# Designing an antibody against a Flavobacterium sorting-signal protein

An arginine in a short loop, flanked by hydrophobic strand residues, is the most distinctive feature of this site. The target is a T9SS sorting signal type C domain-containing protein from an unclassified Flavobacterium, possibly just one domain of it.

Target sequence: TNPVFNSNQVIIYKNPSNDFVINTGNAIMSIVKVFDIRGRLIQEKKAINANHTIINVGDTNEVLLVQITSQDGVVVTKKVIR

Starting antibody Fv: VH: QVQLVQSGAEVKKPGSSVKVSCKASGYTFSSYNMHWVRQAPGQGLEWIGYILLLVDVIEYNQKFKDKATITADESTNTAYMELSSLRSEDTAVYYCARLWGSEHYWGQGTLVTVSS VL: DIQMTQSPSTLSASVGDRVTITCSASSSVDGLHWYQQKPGKAPKLLIYTASNLASGVPARFSGSGSGTEFTLTISSLQPDDFATYYCHQEDSNPLTFGQGTKVEVK

All structures and binding effects described here are computed, not measured. HC and LC mark the antibody's heavy and light chains, each numbered sequentially; residues without a chain label belong to the target. The loop arginine is R38. Each round mutates the running best, initially the starting design, and is compared with it.

## Round 1. What does HC L99Y do in CDR-H3?

Result: Predicted binding is reduced. The leucine only grazes R38, and the larger tyrosine merely brushes R38 and G39. HC Y50 gains contact with I37, but HC L54 loses T77, suggesting that the ring shifts the fit without adding much itself. The leucine stays.

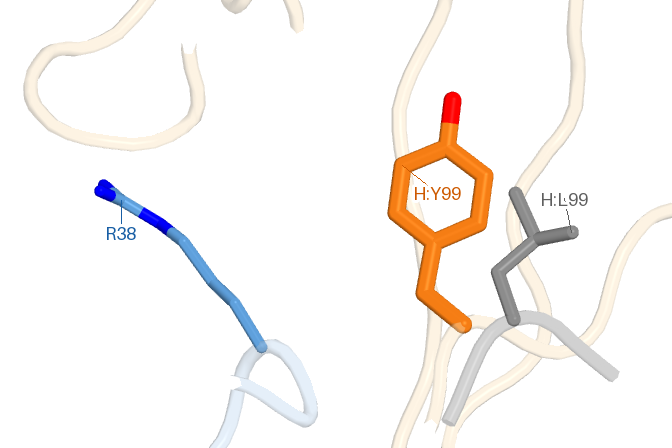
HC L99Y beside R38, with the old side chain gray, the new one orange and target residues blue. Each close-up shows one of several predicted models, with close polar atoms joined by dashes; the text counts only contacts that most of the models share.

## Round 2. How does HC V55S fare in CDR-H2?

Result: The modelled interaction gets weaker. Valine rests against L65 and K79, whereas serine only skims I37, V63, L65 and K79. A polar hydroxyl probably suits these largely hydrocarbon surroundings poorly. The mutation is dropped.

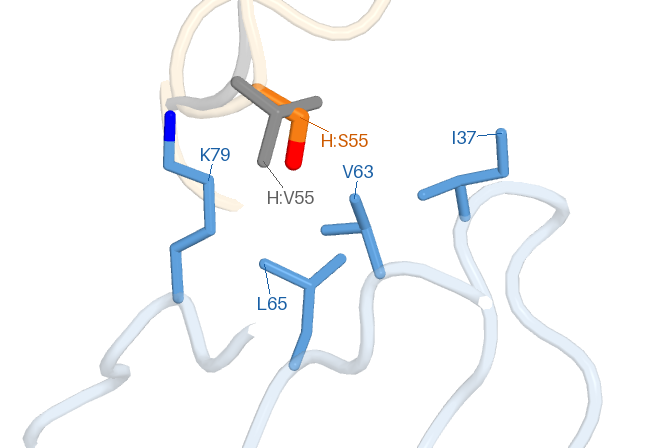
HC V55S with I37, V63, L65 and K79.

## Round 3. What follows from HC L52M/L54Q in CDR-H2?

Result: Predicted binding is greatly reduced. HC L52 normally lies against I37, and HC L54 against L65 and T77. The variant cannot be placed reliably, so its contacts are unknown. Flexible methionine and polar glutamine may cover this patch less well, but their effects cannot be separated. Both leucines remain.

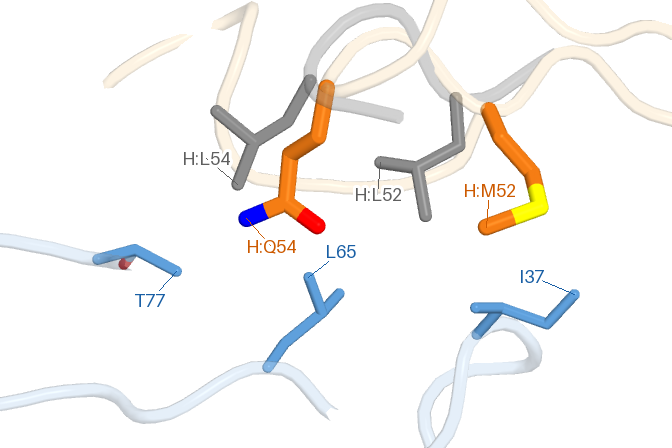
HC L52M/L54Q laid onto the earlier design's pose, with I37, L65 and T77.

## Round 4. What happens with LC E90L in CDR-L3?

Result: This mutation is expected to enhance affinity. The glutamate makes a backbone hydrogen bond with R38 but no salt bridge. Leucine keeps that bond and also nestles against R38 and R40. Arginine has a hydrocarbon stem beneath its charged tip, which may explain why a nonpolar neighbour suits it. LC E90L enters the running best.

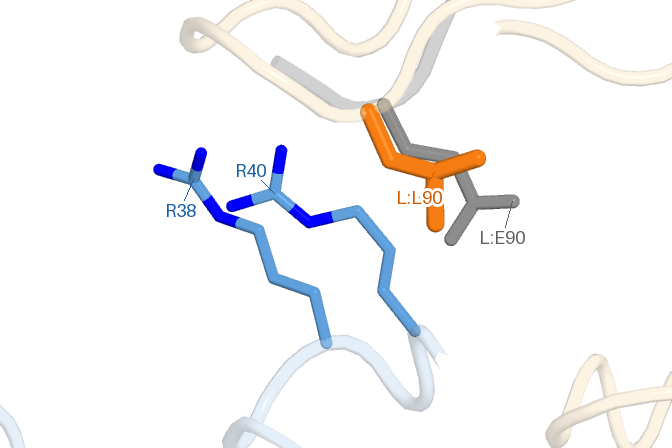
LC E90L with R38 and R40.

## Round 5. How does HC W100Q/LC L90D affect the two CDR3 loops?

Result: The modelled interaction gets much weaker. HC W100 spans F35, G39 and L65; glutamine reaches only F35 and G39. At LC 90, aspartate keeps the backbone bond to R38 and contact with R40, but no longer packs against R38. HC L54 also loses L65, and LC L95 loses R38. Both mutations remove hydrophobic surface, so either could be responsible. Neither is kept.

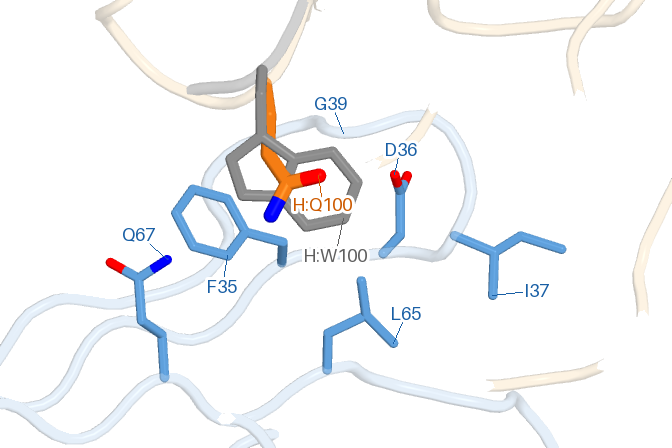
HC W100Q with F35, D36, I37, G39, L65 and Q67.

## Round 6. What does LC L90Y change in CDR-L3?

Result: Predicted binding is reduced. Tyrosine still leans on R40 but gives up both the packing and the backbone bond that leucine makes with R38. Its rigid ring may be too bulky to fit against both arginines. Leucine is retained.

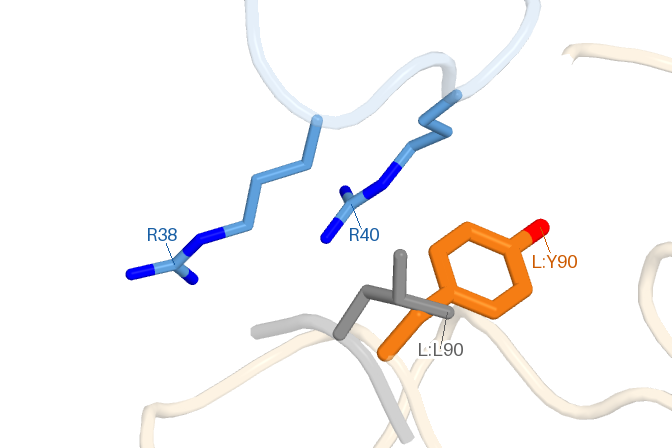
LC L90Y with R38 and R40.

## Round 7. What comes of HC V55A/LC L32P, in CDR-H2 and CDR-L1?

Result: The modelled interaction gets stronger. In the running best, HC V55 rests against K79; alanine only lightly touches I37, V63 and K79. LC 32 makes no lasting target contact as either leucine or proline. Elsewhere, HC Y50 gains I37, and LC L90 adds a backbone hydrogen bond with R40.

The benefit may be indirect: alanine frees space without adding serine's hydroxyl, and proline can stiffen a loop. Neither can be credited alone, and both are carried forward.

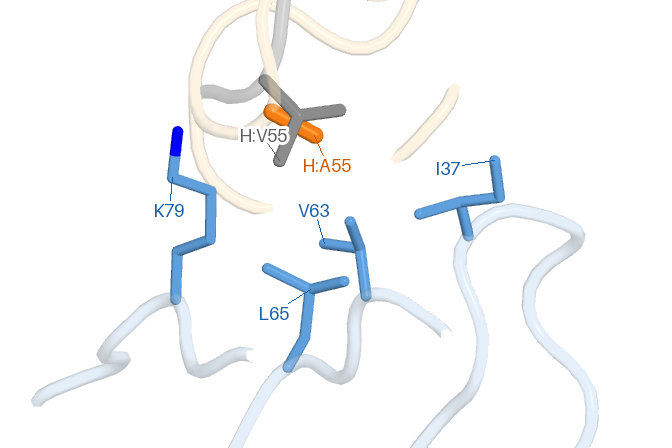
HC V55A with I37, V63, L65 and K79.

## Round 8. How does HC L52Y fare in CDR-H2?

Result: This substitution is expected to reduce affinity. Leucine and tyrosine both contact I37 and L65, but with tyrosine HC S31 loses T77 and HC Y50 loses I37. The larger ring plausibly nudges its neighbours off the target. The running best stands.

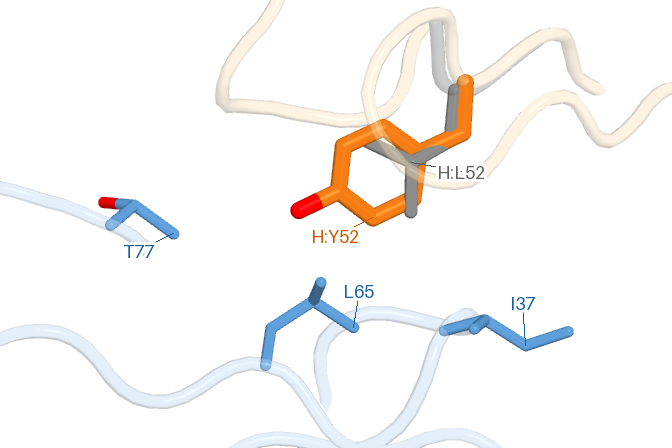
HC L52Y with I37, L65 and T77.

## Round 9. What is the effect of LC L95F in CDR-L3?

Result: Predicted binding is sharply reduced. Phenylalanine sits against R38, as leucine does. However, the salt bridge from HC E59 to R38 disappears, along with the contacts of HC Y50 with I37 and R38. Extra bulk seems to disturb the pocket that the two chains form around the arginine. The mutation is discarded.

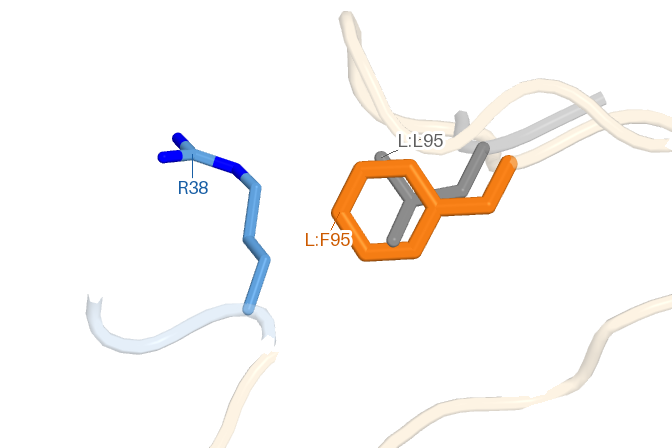
LC L95F beside R38.

## Round 10. What does LC N93W/L95D do in CDR-L3?

Result: The modelled interaction gets weaker. Tryptophan lies against I37 and R38, where asparagine only grazes R38, but aspartate loses most of leucine's contact with R38. HC Y50 trades its packing against I37 and R38 for a hydrogen bond to the I37 backbone. HC D56 gains a salt bridge with K79, while HC N33 loses its bond to the R38 backbone. The new contacts apparently fail to offset the losses around R38, though neither mutation is isolated. Both are dropped.

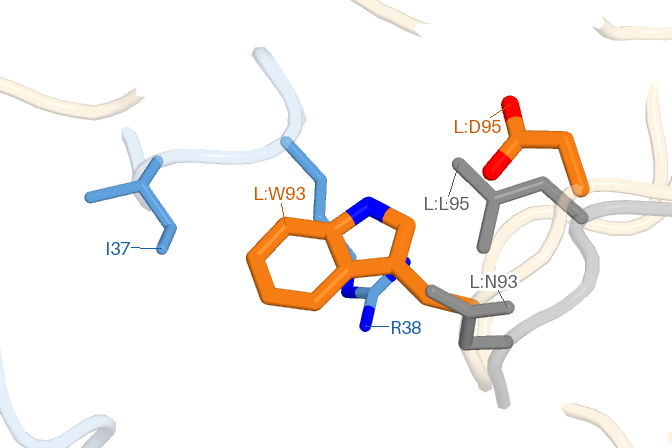
LC N93W/L95D with I37 and R38.

## Round 11. What happens with HC L99I/W100S in CDR-H3?

Result: The pair is expected to reduce affinity greatly. HC 99 only brushes R38 and G39 with either side chain. Serine, however, replaces tryptophan's coverage of F35, G39 and L65 with a faint touch on G39. HC L54 shifts from L65 and T77 to K79, where it adds a backbone bond. HC N33 gains a bond to the I37 backbone, and LC L90 loses its bond with R40. Removing the ring is the likelier cause, although isoleucine may contribute. Neither mutation is adopted.

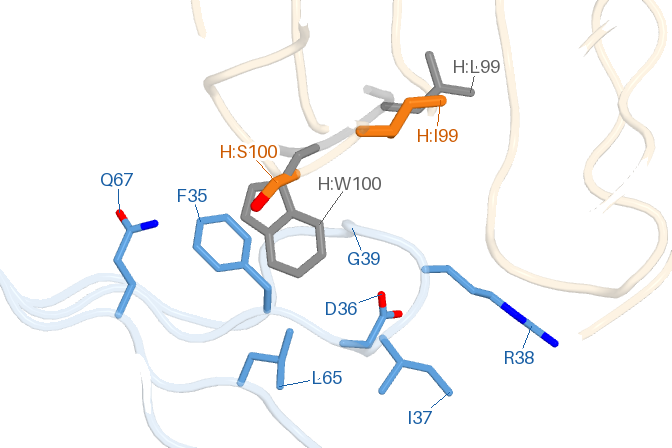
HC L99I/W100S with F35, D36, I37, R38, G39, L65 and Q67.

## Round 12. How does HC N33T/LC L90M fare in CDR-H1 and CDR-L3?

Result: Predicted binding is reduced. Threonine contacts R38 but lacks asparagine's hydrogen bond to its backbone. Methionine still lies against both arginines and keeps the backbone bond with R40, but loses the one with R38. Either missing bond could matter, and the running best is unchanged.

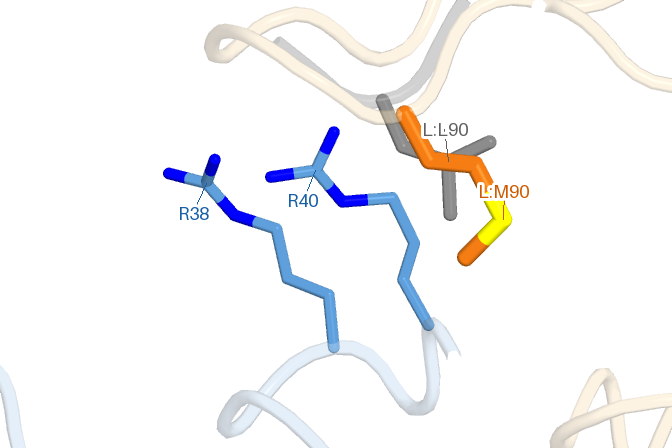
LC L90M with R38 and R40.

## Round 13. What does HC W100L do in CDR-H3?

Result: The modelled interaction becomes far weaker. Leucine keeps F35 and G39 but falls short of L65. HC L54 also loses L65, and LC L90 loses its backbone bonds with both arginines. HC N33 gains a bond to the I37 backbone and HC L54 gains K79, evidently without compensating. This single mutation suggests that hydrophobicity is not enough and that the broad indole ring matters. Tryptophan stays.

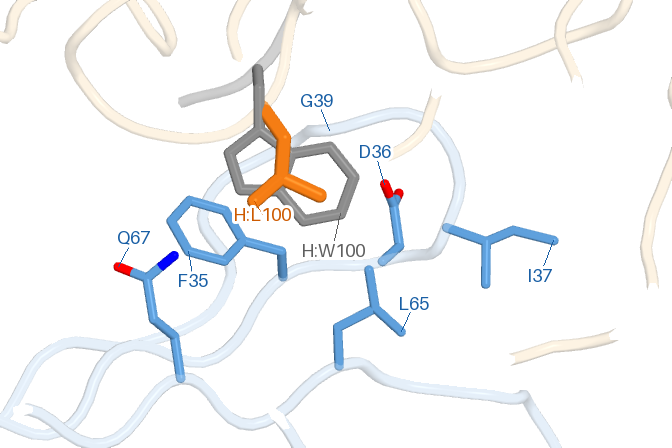
HC W100L with F35, D36, I37, G39, L65 and Q67.

## Round 14. What comes of HC Y50L in CDR-H2?

Result: Predicted binding is improved. Tyrosine contacts I37 and R38, while leucine keeps only R38, and HC N33 gains a hydrogen bond to the I37 backbone. The smaller side chain may let the target loop settle closer. That bond also appears in rounds 11 and 13, so it is no guarantee of improvement by itself. HC Y50L joins the running best.

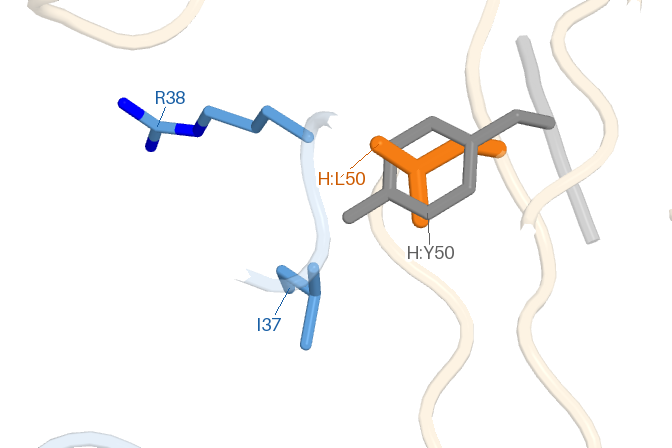
HC Y50L with I37 and R38.

## Round 15. What is the effect of HC N33I in CDR-H1?

Result: This mutation is expected to reduce affinity severely. Asparagine hydrogen-bonds to the backbone of I37 and R38, which isoleucine's side chain cannot do. No dependable binding arrangement emerges for the variant. Losing the amide is a plausible cause, consistent with round 12. Asparagine remains.

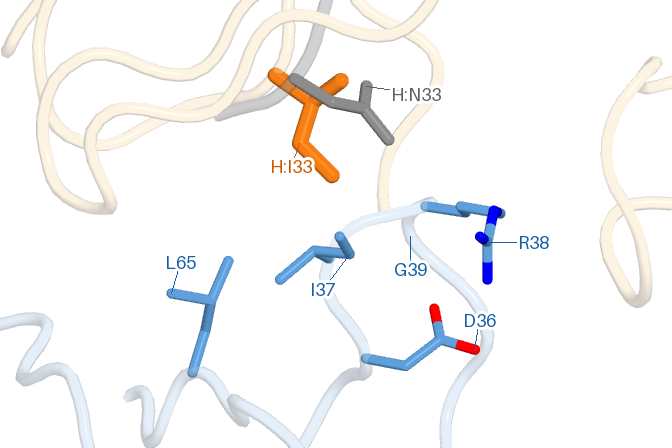
HC N33I with D36, I37, R38, G39 and L65.

## The final design

The overall best comes from round 14 and carries HC Y50L/V55A and LC L32P/E90L. Its interface is modelled with confidence, and predicted binding is greatly improved over the start.

Final sequence: VH: QVQLVQSGAEVKKPGSSVKVSCKASGYTFSSYNMHWVRQAPGQGLEWIGLILLLADVIEYNQKFKDKATITADESTNTAYMELSSLRSEDTAVYYCARLWGSEHYWGQGTLVTVSS VL: DIQMTQSPSTLSASVGDRVTITCSASSSVDGPHWYQQKPGKAPKLLIYTASNLASGVPARFSGSGSGTEFTLTISSLQPDDFATYYCHQLDSNPLTFGQGTKVEVK

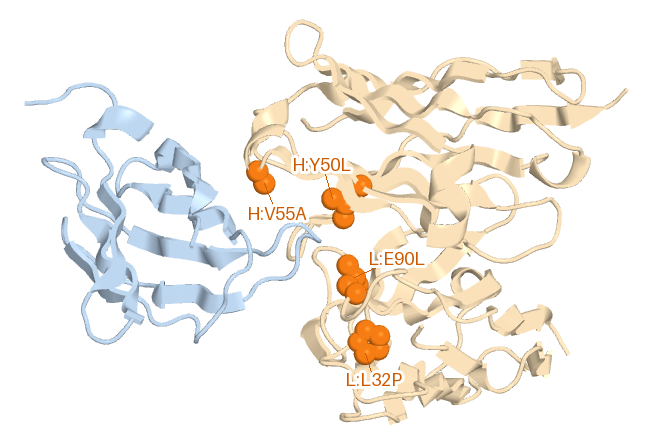
The whole final complex, with the target pale blue, the antibody pale orange and side chains that differ from the start as orange spheres.

## What this target wants from a binder

The predictions favor enclosing R38 with leucines at HC 50, LC 90 and LC 95, with acidic partners placed where they form salt bridges: HC E59 for R38 and LC D91 for R40. They also favor hydrogen bonds to the loop's backbone, especially from the amide of HC N33, joined in the final model by HC H35, HC G101, LC L90 and LC D91.

On the neighbouring hydrophobic patch, they favor tryptophan at HC 100 across F35, G39 and L65, and leucines at HC 52 and HC 54 over I37, L65 and T77. HC S31 and HC Y32 complete the edge at T77 and Q67, though neither is varied.

The changes to avoid, on these predictions, are shrinking HC W100, removing the HC N33 amide, putting serine at HC 55, and crowding HC 52, HC 99, LC 90 or LC 95 with aromatic rings.